Researcher: The target is a bacterial Tox-REase-5 domain-containing protein: MSARSAAYQSRITGRPADINYVVAGVKFDGFDEERGALLEAKGPGYATFVRMGGSDTAKGLVSQAERQLDATSRKLPIEWHFAEEIAALAVIKLFKFRDVTHISVIYTP

The starting design is a 74-residue minibinder: LEERIRERILELYRRRASRAEVRRVFVESLPPDQTDRAVIHANAFYPHLQKGDRAGARAAVDVFIARNREYFRR

Predicted complex (target, then binder):
Amino acid sequence: MSARSAAYQSRITGRPADINYVVAGVKFDGFDEERGALLEAKGPGYATFVRMGGSDTAKGLVSQAERQLDATSRKLPIEWHFAEEIAALAVIKLFKFRDVTHISVIYTP
Amino acid sequence: LEERIRERILELYRRRASRAEVRRVFVESLPPDQTDRAVIHANAFYPHLQKGDRAGARAAVDVFIARNREYFRR
Repeated sequence: MSARSAAYQSRITGRPADINYVVAGVKFDGFDEERGALLEAKGPGYATFVRMGGSDTAKGLVSQAERQLDATSRKLPIEWHFAEEIAALAVIKLFKFRDVTHISVIYTP
Repeated sequence: LEERIRERILELYRRRASRAEVRRVFVESLPPDQTDRAVIHANAFYPHLQKGDRAGARAAVDVFIARNREYFRR
């Protein structure tokens, strides 16, 4: 993980970037106890990855989202925080197209 | 127009508005073809409202205004 991605993850979660939160064998970047929300951080440079990755990237993101939803039985809020607005826009559209619900897609610069 | 939109959104914070109302007001602030853009910003704002984090809520509004300024020049 790059230093920029690690810094972003730590800013989003409030914990060191090497700390994960695990639910039913599935990893999340963090957990906000006050709000009861599980956190995923997609740091700087991710927009280029999403644009270049094509259908394989889209399948991977949907697969990750589906595993997280299954792990939580859709009982806990899940937030995906993006450092880049273009990446957040691409992912919210992807989730609508693939009928992925119950995950908040968030632009957090 | 920007200042009216900012004050409308900050009033949501003061009233501790519901998630649905926050989403509705953000969506209404942009043209109908920009709903996804409004939603990603509403989702950034609402957690600060939940936690009573005034500074964070204000910062999220400032980002929303700055990123969407082209839609507020009326």

How does it sit?

Modeller: Every structure and change in binding here is computed, not measured. The binder's third helix does most of the work. Its I40 nestles among target A88, L89, I92, V105 and Y107, and its N43 hydrogen-bonds to the target's V105 backbone. Binder D36 pairs with target K93 and K96, while R37 and the fourth helix's R67 pair with target E85.

Researcher: Does A44Q come out better, worse or tied?

Modeller: Far worse, by prediction. Alanine only grazes target I106 and Y107. Glutamine presses against I106, and binder V63 loses touch with Y107, which suggests there is little room here.

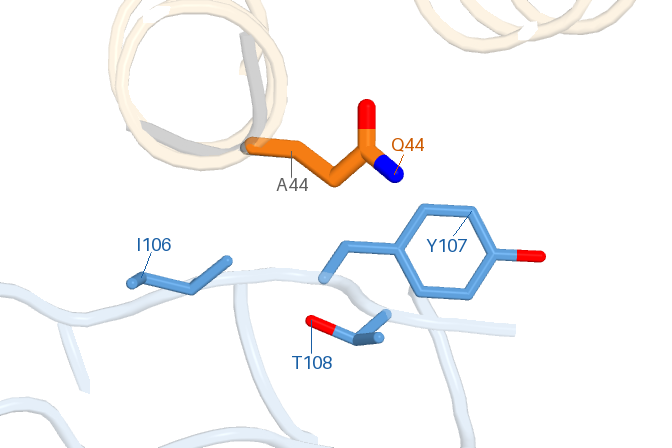
A44Q beside target I106, Y107 and T108, with the old side chain gray, the new one orange and target residues blue. The close-ups each come from a single predicted structure, whose polar contacts are dashed; the text goes by what most predictions agree on, which may be fewer bonds.

Researcher: Is binding preserved, improved or reduced following R37G/I40T/N43M?

Modeller: Predicted binding is sharply reduced, with no reliable placement. The edits remove the arginine that pairs with target E85, put a polar group in a hydrophobic patch and replace the amide that bonds to target V105. Any could be responsible.

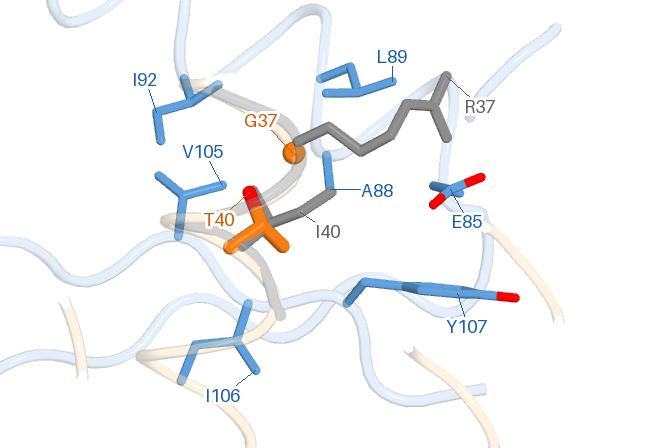
R37G and I40T, overlaid on the earlier pose, near target E85, L89, I92 and Y107.

Researcher: If we make N43Y alone, do we lose affinity?

Modeller: Yes, predicted affinity falls steeply. Tyrosine lies against target S104 and I106 but gives up the hydrogen bond to V105, and binder I40 loses contact with target I92. The ring seems a poor substitute for a small amide at this strand.

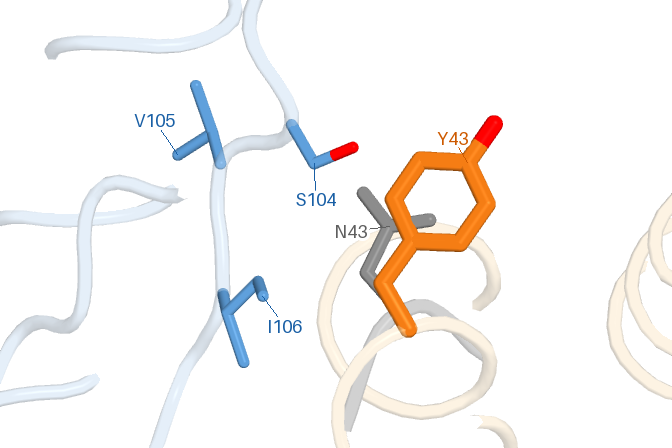
N43Y beside target S104, V105 and I106.

Researcher: How would you rate H41F/P47Y?

Modeller: Better in the prediction, so it becomes the working design. Phenylalanine trades histidine's hydrogen bond to target E85 for packing against it, and stays against Y107. Tyrosine keeps proline's contact with target R35 and also reaches H81. A few contacts elsewhere lapse. Broader aromatic packing may outweigh them, but neither edit can be credited alone.

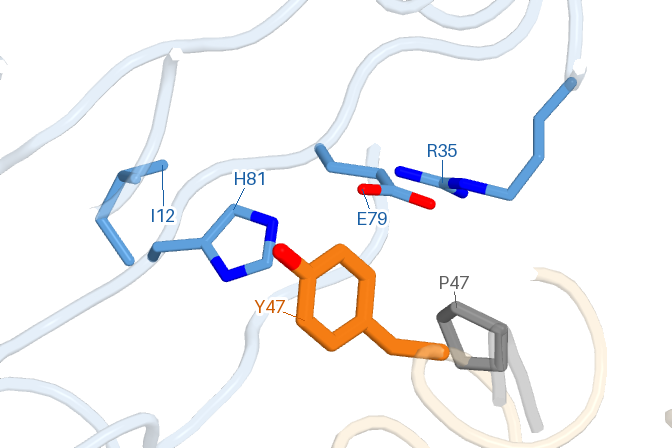
P47Y among target I12, R35, E79 and H81.

Researcher: What happens to binding following F41K/Q50S/V63M?

Modeller: It is predicted to drop heavily, and the pose becomes uncertain. The mutant loses the ring against target Y107, shortens the glutamine now hydrogen-bonding to R35 and lengthens the valine beside P109. Their effects can't be separated.

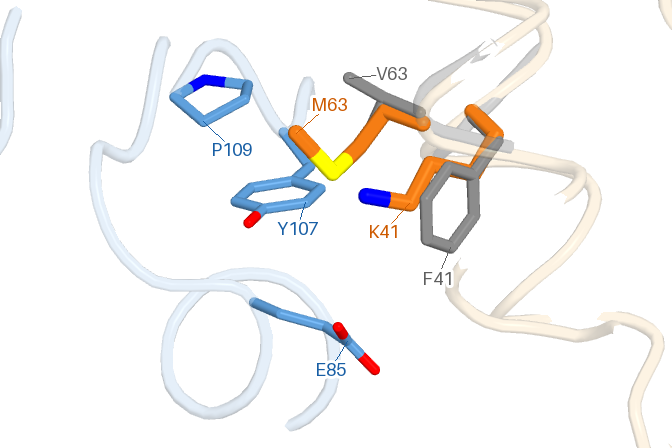
F41K and V63M, overlaid on the earlier pose, near target E85, Y107 and P109.

Researcher: Does K51F cost us affinity?

Modeller: Yes, a great deal of predicted affinity, and no dependable pose emerges. In the working design, lysine only brushes target D32 and R35, so its contacts don't explain the loss. A hydrophobic ring may suit those charged surroundings badly.

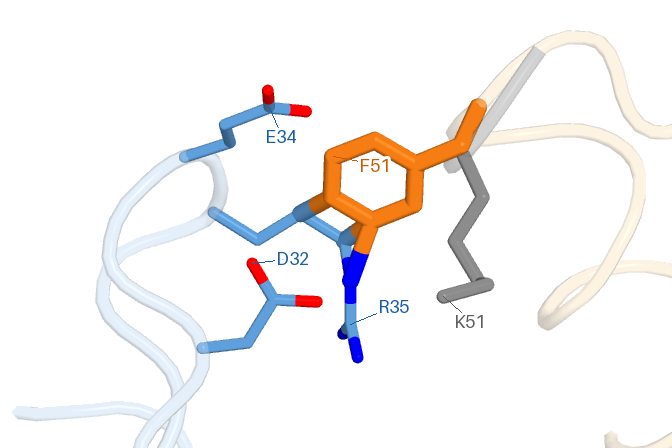
K51F near target D32, E34 and R35.

Researcher: Is Q50R better, worse or a tie?

Modeller: Much worse, as modelled. Glutamine rests on target R35 and hydrogen-bonds to it, whereas arginine hardly reaches it, plausibly because like charges repel. Binder Y47 picks up target I106, but I40 loses both its packing and its backbone hydrogen bond with Y107, and V63 leaves P109.

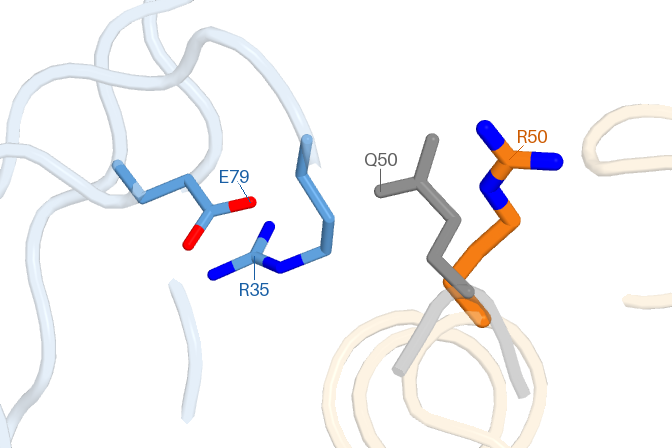
Q50R near target R35 and E79.

Researcher: Does A44L/K51E/R67S preserve, improve or reduce binding?

Modeller: It greatly reduces predicted binding and leaves the placement unresolved. Leucine adds bulk beside target I106 and Y107, glutamate puts a negative charge near D32, and serine gives up the salt bridge to E85. Each is a plausible liability.

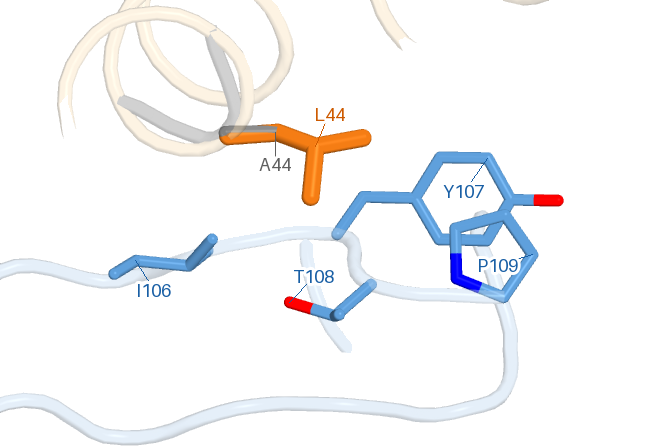
A44L, overlaid on the earlier pose, beside target I106, Y107, T108 and P109.

Researcher: Do we lose affinity with D36I/Y47R?

Modeller: Yes, the expected loss is large, with no trustworthy pose. Isoleucine cannot replace aspartate's salt bridge to target K96, and arginine brings positive charge to where tyrosine lies against target R35 and H81. Either mismatch could matter.

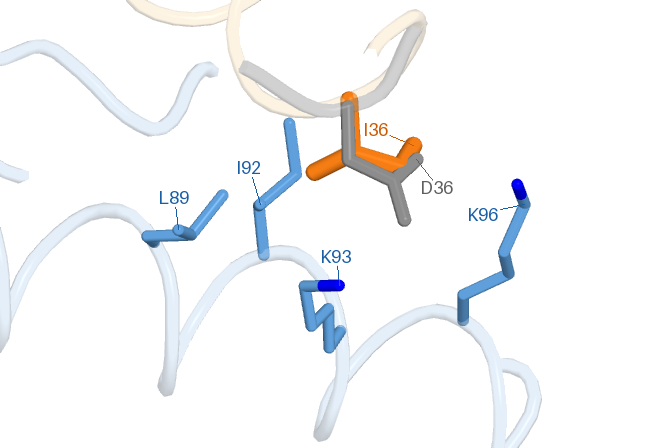
D36I, overlaid on the earlier pose, near target I92, K93 and K96.

Researcher: Where does D36S/R37Y/R67Q rank?

Modeller: Far below the working design in the prediction, without a settled pose. These edits remove the charges that pair with target K96 and E85. That suggests the salt bridges matter collectively, though it doesn't rank them.

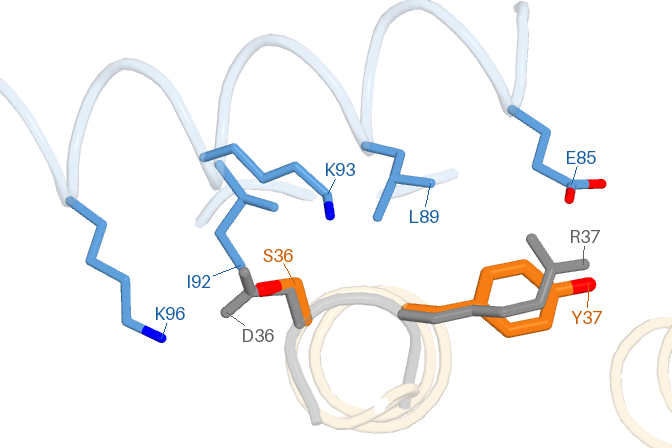
D36S and R37Y, overlaid on the earlier pose, near target E85, L89, K93 and K96.

Researcher: How does binding respond to F41M?

Modeller: Computed binding is greatly reduced, and the binder has no clear placement. Phenylalanine lies against target E85 and Y107. Methionine is also hydrophobic but is flexible, so the site may prefer a flat ring, which the original histidine also supplies.

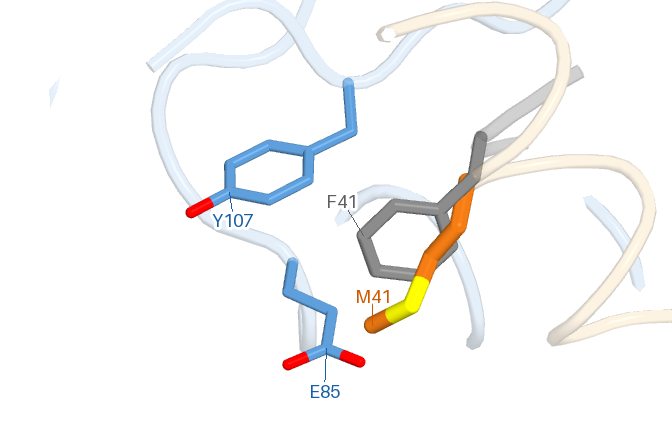
F41M beside target E85 and Y107.

Researcher: If we make R37Q/Y47R, does affinity fall?

Modeller: Yes, steeply in the prediction, and the pose is in doubt. Glutamine drops the salt bridge to target E85, and arginine again replaces the ring beside target R35. Both mutants carrying Y47R fare badly, but each includes another edit, so its role stays unproven.

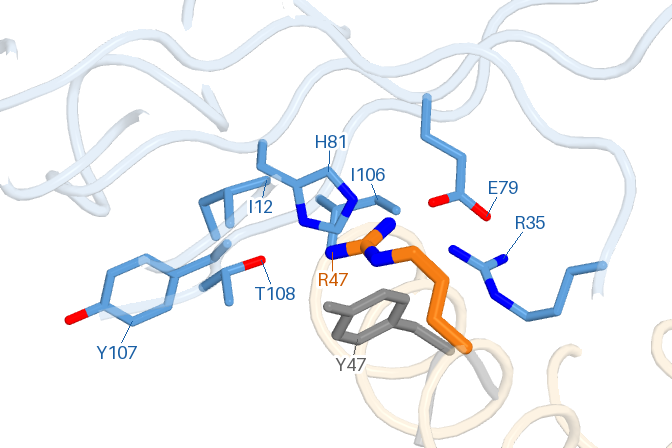
Y47R, overlaid on the earlier pose, near target R35, E79, H81 and I106.

Researcher: Better, worse or tied for N43W?

Modeller: Predicted to be far worse, with no convincing pose. Asparagine bonds to the target's V105 backbone and rests against I106. Tryptophan, like tyrosine, is probably too bulky to reproduce that close polar fit.

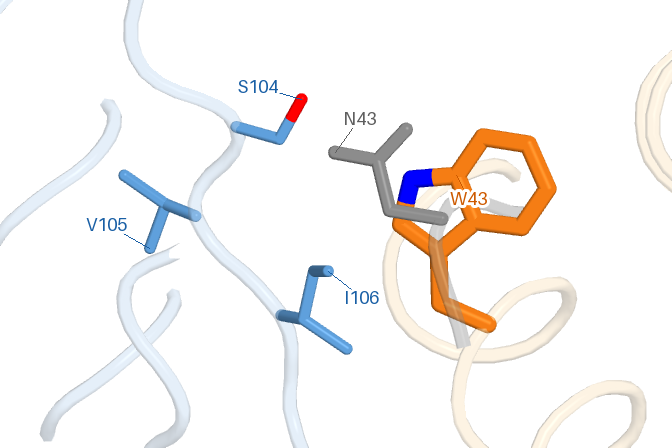
N43W beside target S104, V105 and I106.

Researcher: Is binding kept, improved or reduced following A44G?

Modeller: Improved, by prediction, and this becomes the working design. Glycine, like alanine, only skims target I106 and Y107. The gains lie elsewhere: binder Y47 reaches target T108, and D36 packs against K96. Glycine usually destabilizes a helix, but removing the methyl may let this one settle closer, which fits glutamine's poor showing.

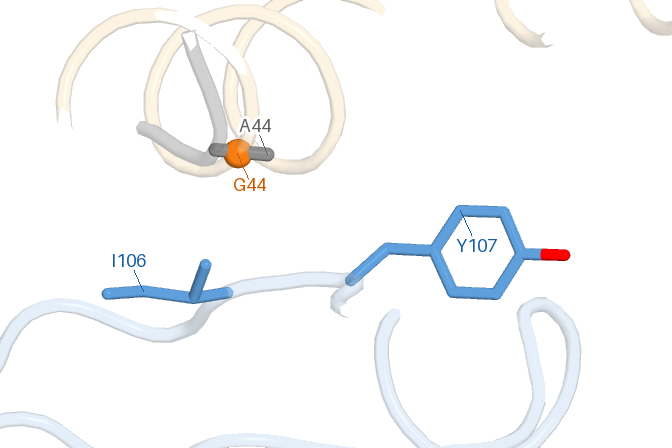
A44G beside target I106 and Y107.

Researcher: Would I40W lose us affinity?

Modeller: Yes, predicted affinity drops sharply, and no credible pose remains. Isoleucine fits between target A88, L89, I92 and Y107, with a backbone hydrogen bond to Y107. Tryptophan probably overfills that space.

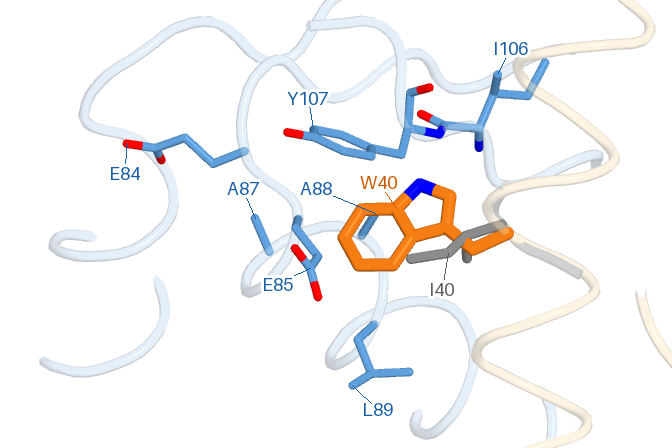
I40W, overlaid on the earlier pose, near target E85, A88, L89 and Y107.

Researcher: How does T35D/V63E compare?

Modeller: About a tie in the prediction, so neither edit is carried forward. Binder position 35 has no lasting target contact with either residue. Glutamate at 63 keeps valine's packing on target Y107 and P109 and adds a hydrogen bond to Y107, yet the pair brings no clear gain.

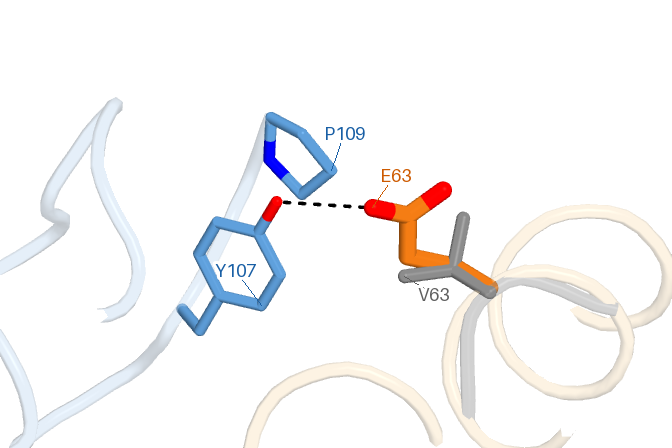
V63E beside target Y107 and P109.

Researcher: What does P31E/D36E/V63E do to binding?

Modeller: Predicted binding improves, making this the working design. Binder position 31, in a loop, makes no steady contact before or after. E36 still lies against target I92, K93 and K96, keeping the salt bridge to K96 but losing the one to K93. E63 again hydrogen-bonds to Y107. Binder R37 regains target L89, and I40 regains V105. The helix may be seated better, but no single edit can take the credit.

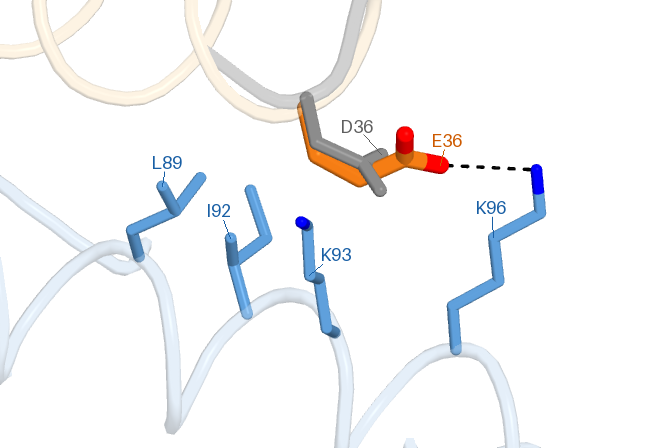
D36E beside target L89, I92, K93 and K96.

Researcher: Do we give up affinity with I40V/G44L?

Modeller: Yes, the modelled loss is large. Valine keeps most of isoleucine's packing but loses target V105 and the backbone hydrogen bond to Y107. Leucine meets Y107 and P109 where glycine makes little contact, while binder Y47 leaves T108 and E36 stops packing on K96. Leucine may prop the helix away, though the shorter valine could also contribute.

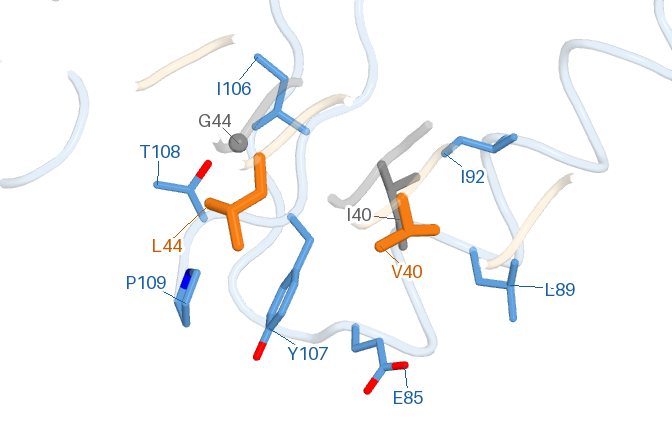
I40V and G44L near target L89, I92, Y107 and P109.

Researcher: Which design comes out best overall?

Modeller: The one carrying P31E/D36E/H41F/A44G/P47Y/V63E, predicted to bind far better than the start, with a confidently modelled interface: LEERIRERILELYRRRASRAEVRRVFVESLEPDQTERAVIFANGFYYHLQKGDRAGARAAVDEFIARNREYFRR

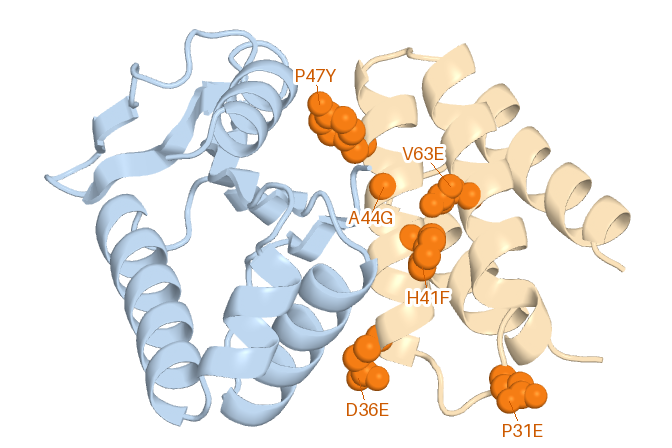
The final complex, with the target pale blue, the binder pale orange and side chains that differ from the start as orange spheres.

Researcher: What does this target want from a binder?

Modeller: The predictions favor a close-fitting helix across the target's A88, L89 and I92 and the strand from V105 to Y107. On the binder, that means isoleucine at 40, a ring at 41, asparagine's small amide at 43 and glycine at 44. Neutral glutamine at 50 suits target R35.

Other preferences rest on combined edits and are less certain: tyrosine at 47 against target R35 and H81, an acid at 36 facing K96, arginines at 37 and 67 facing E85, and glutamate at 63 beside Y107.

The predictions argue against extra bulk at binder positions 40, 43 and 44, methionine at 41, phenylalanine in place of K51, further positive charge beside target R35, and stripping away the salt bridges.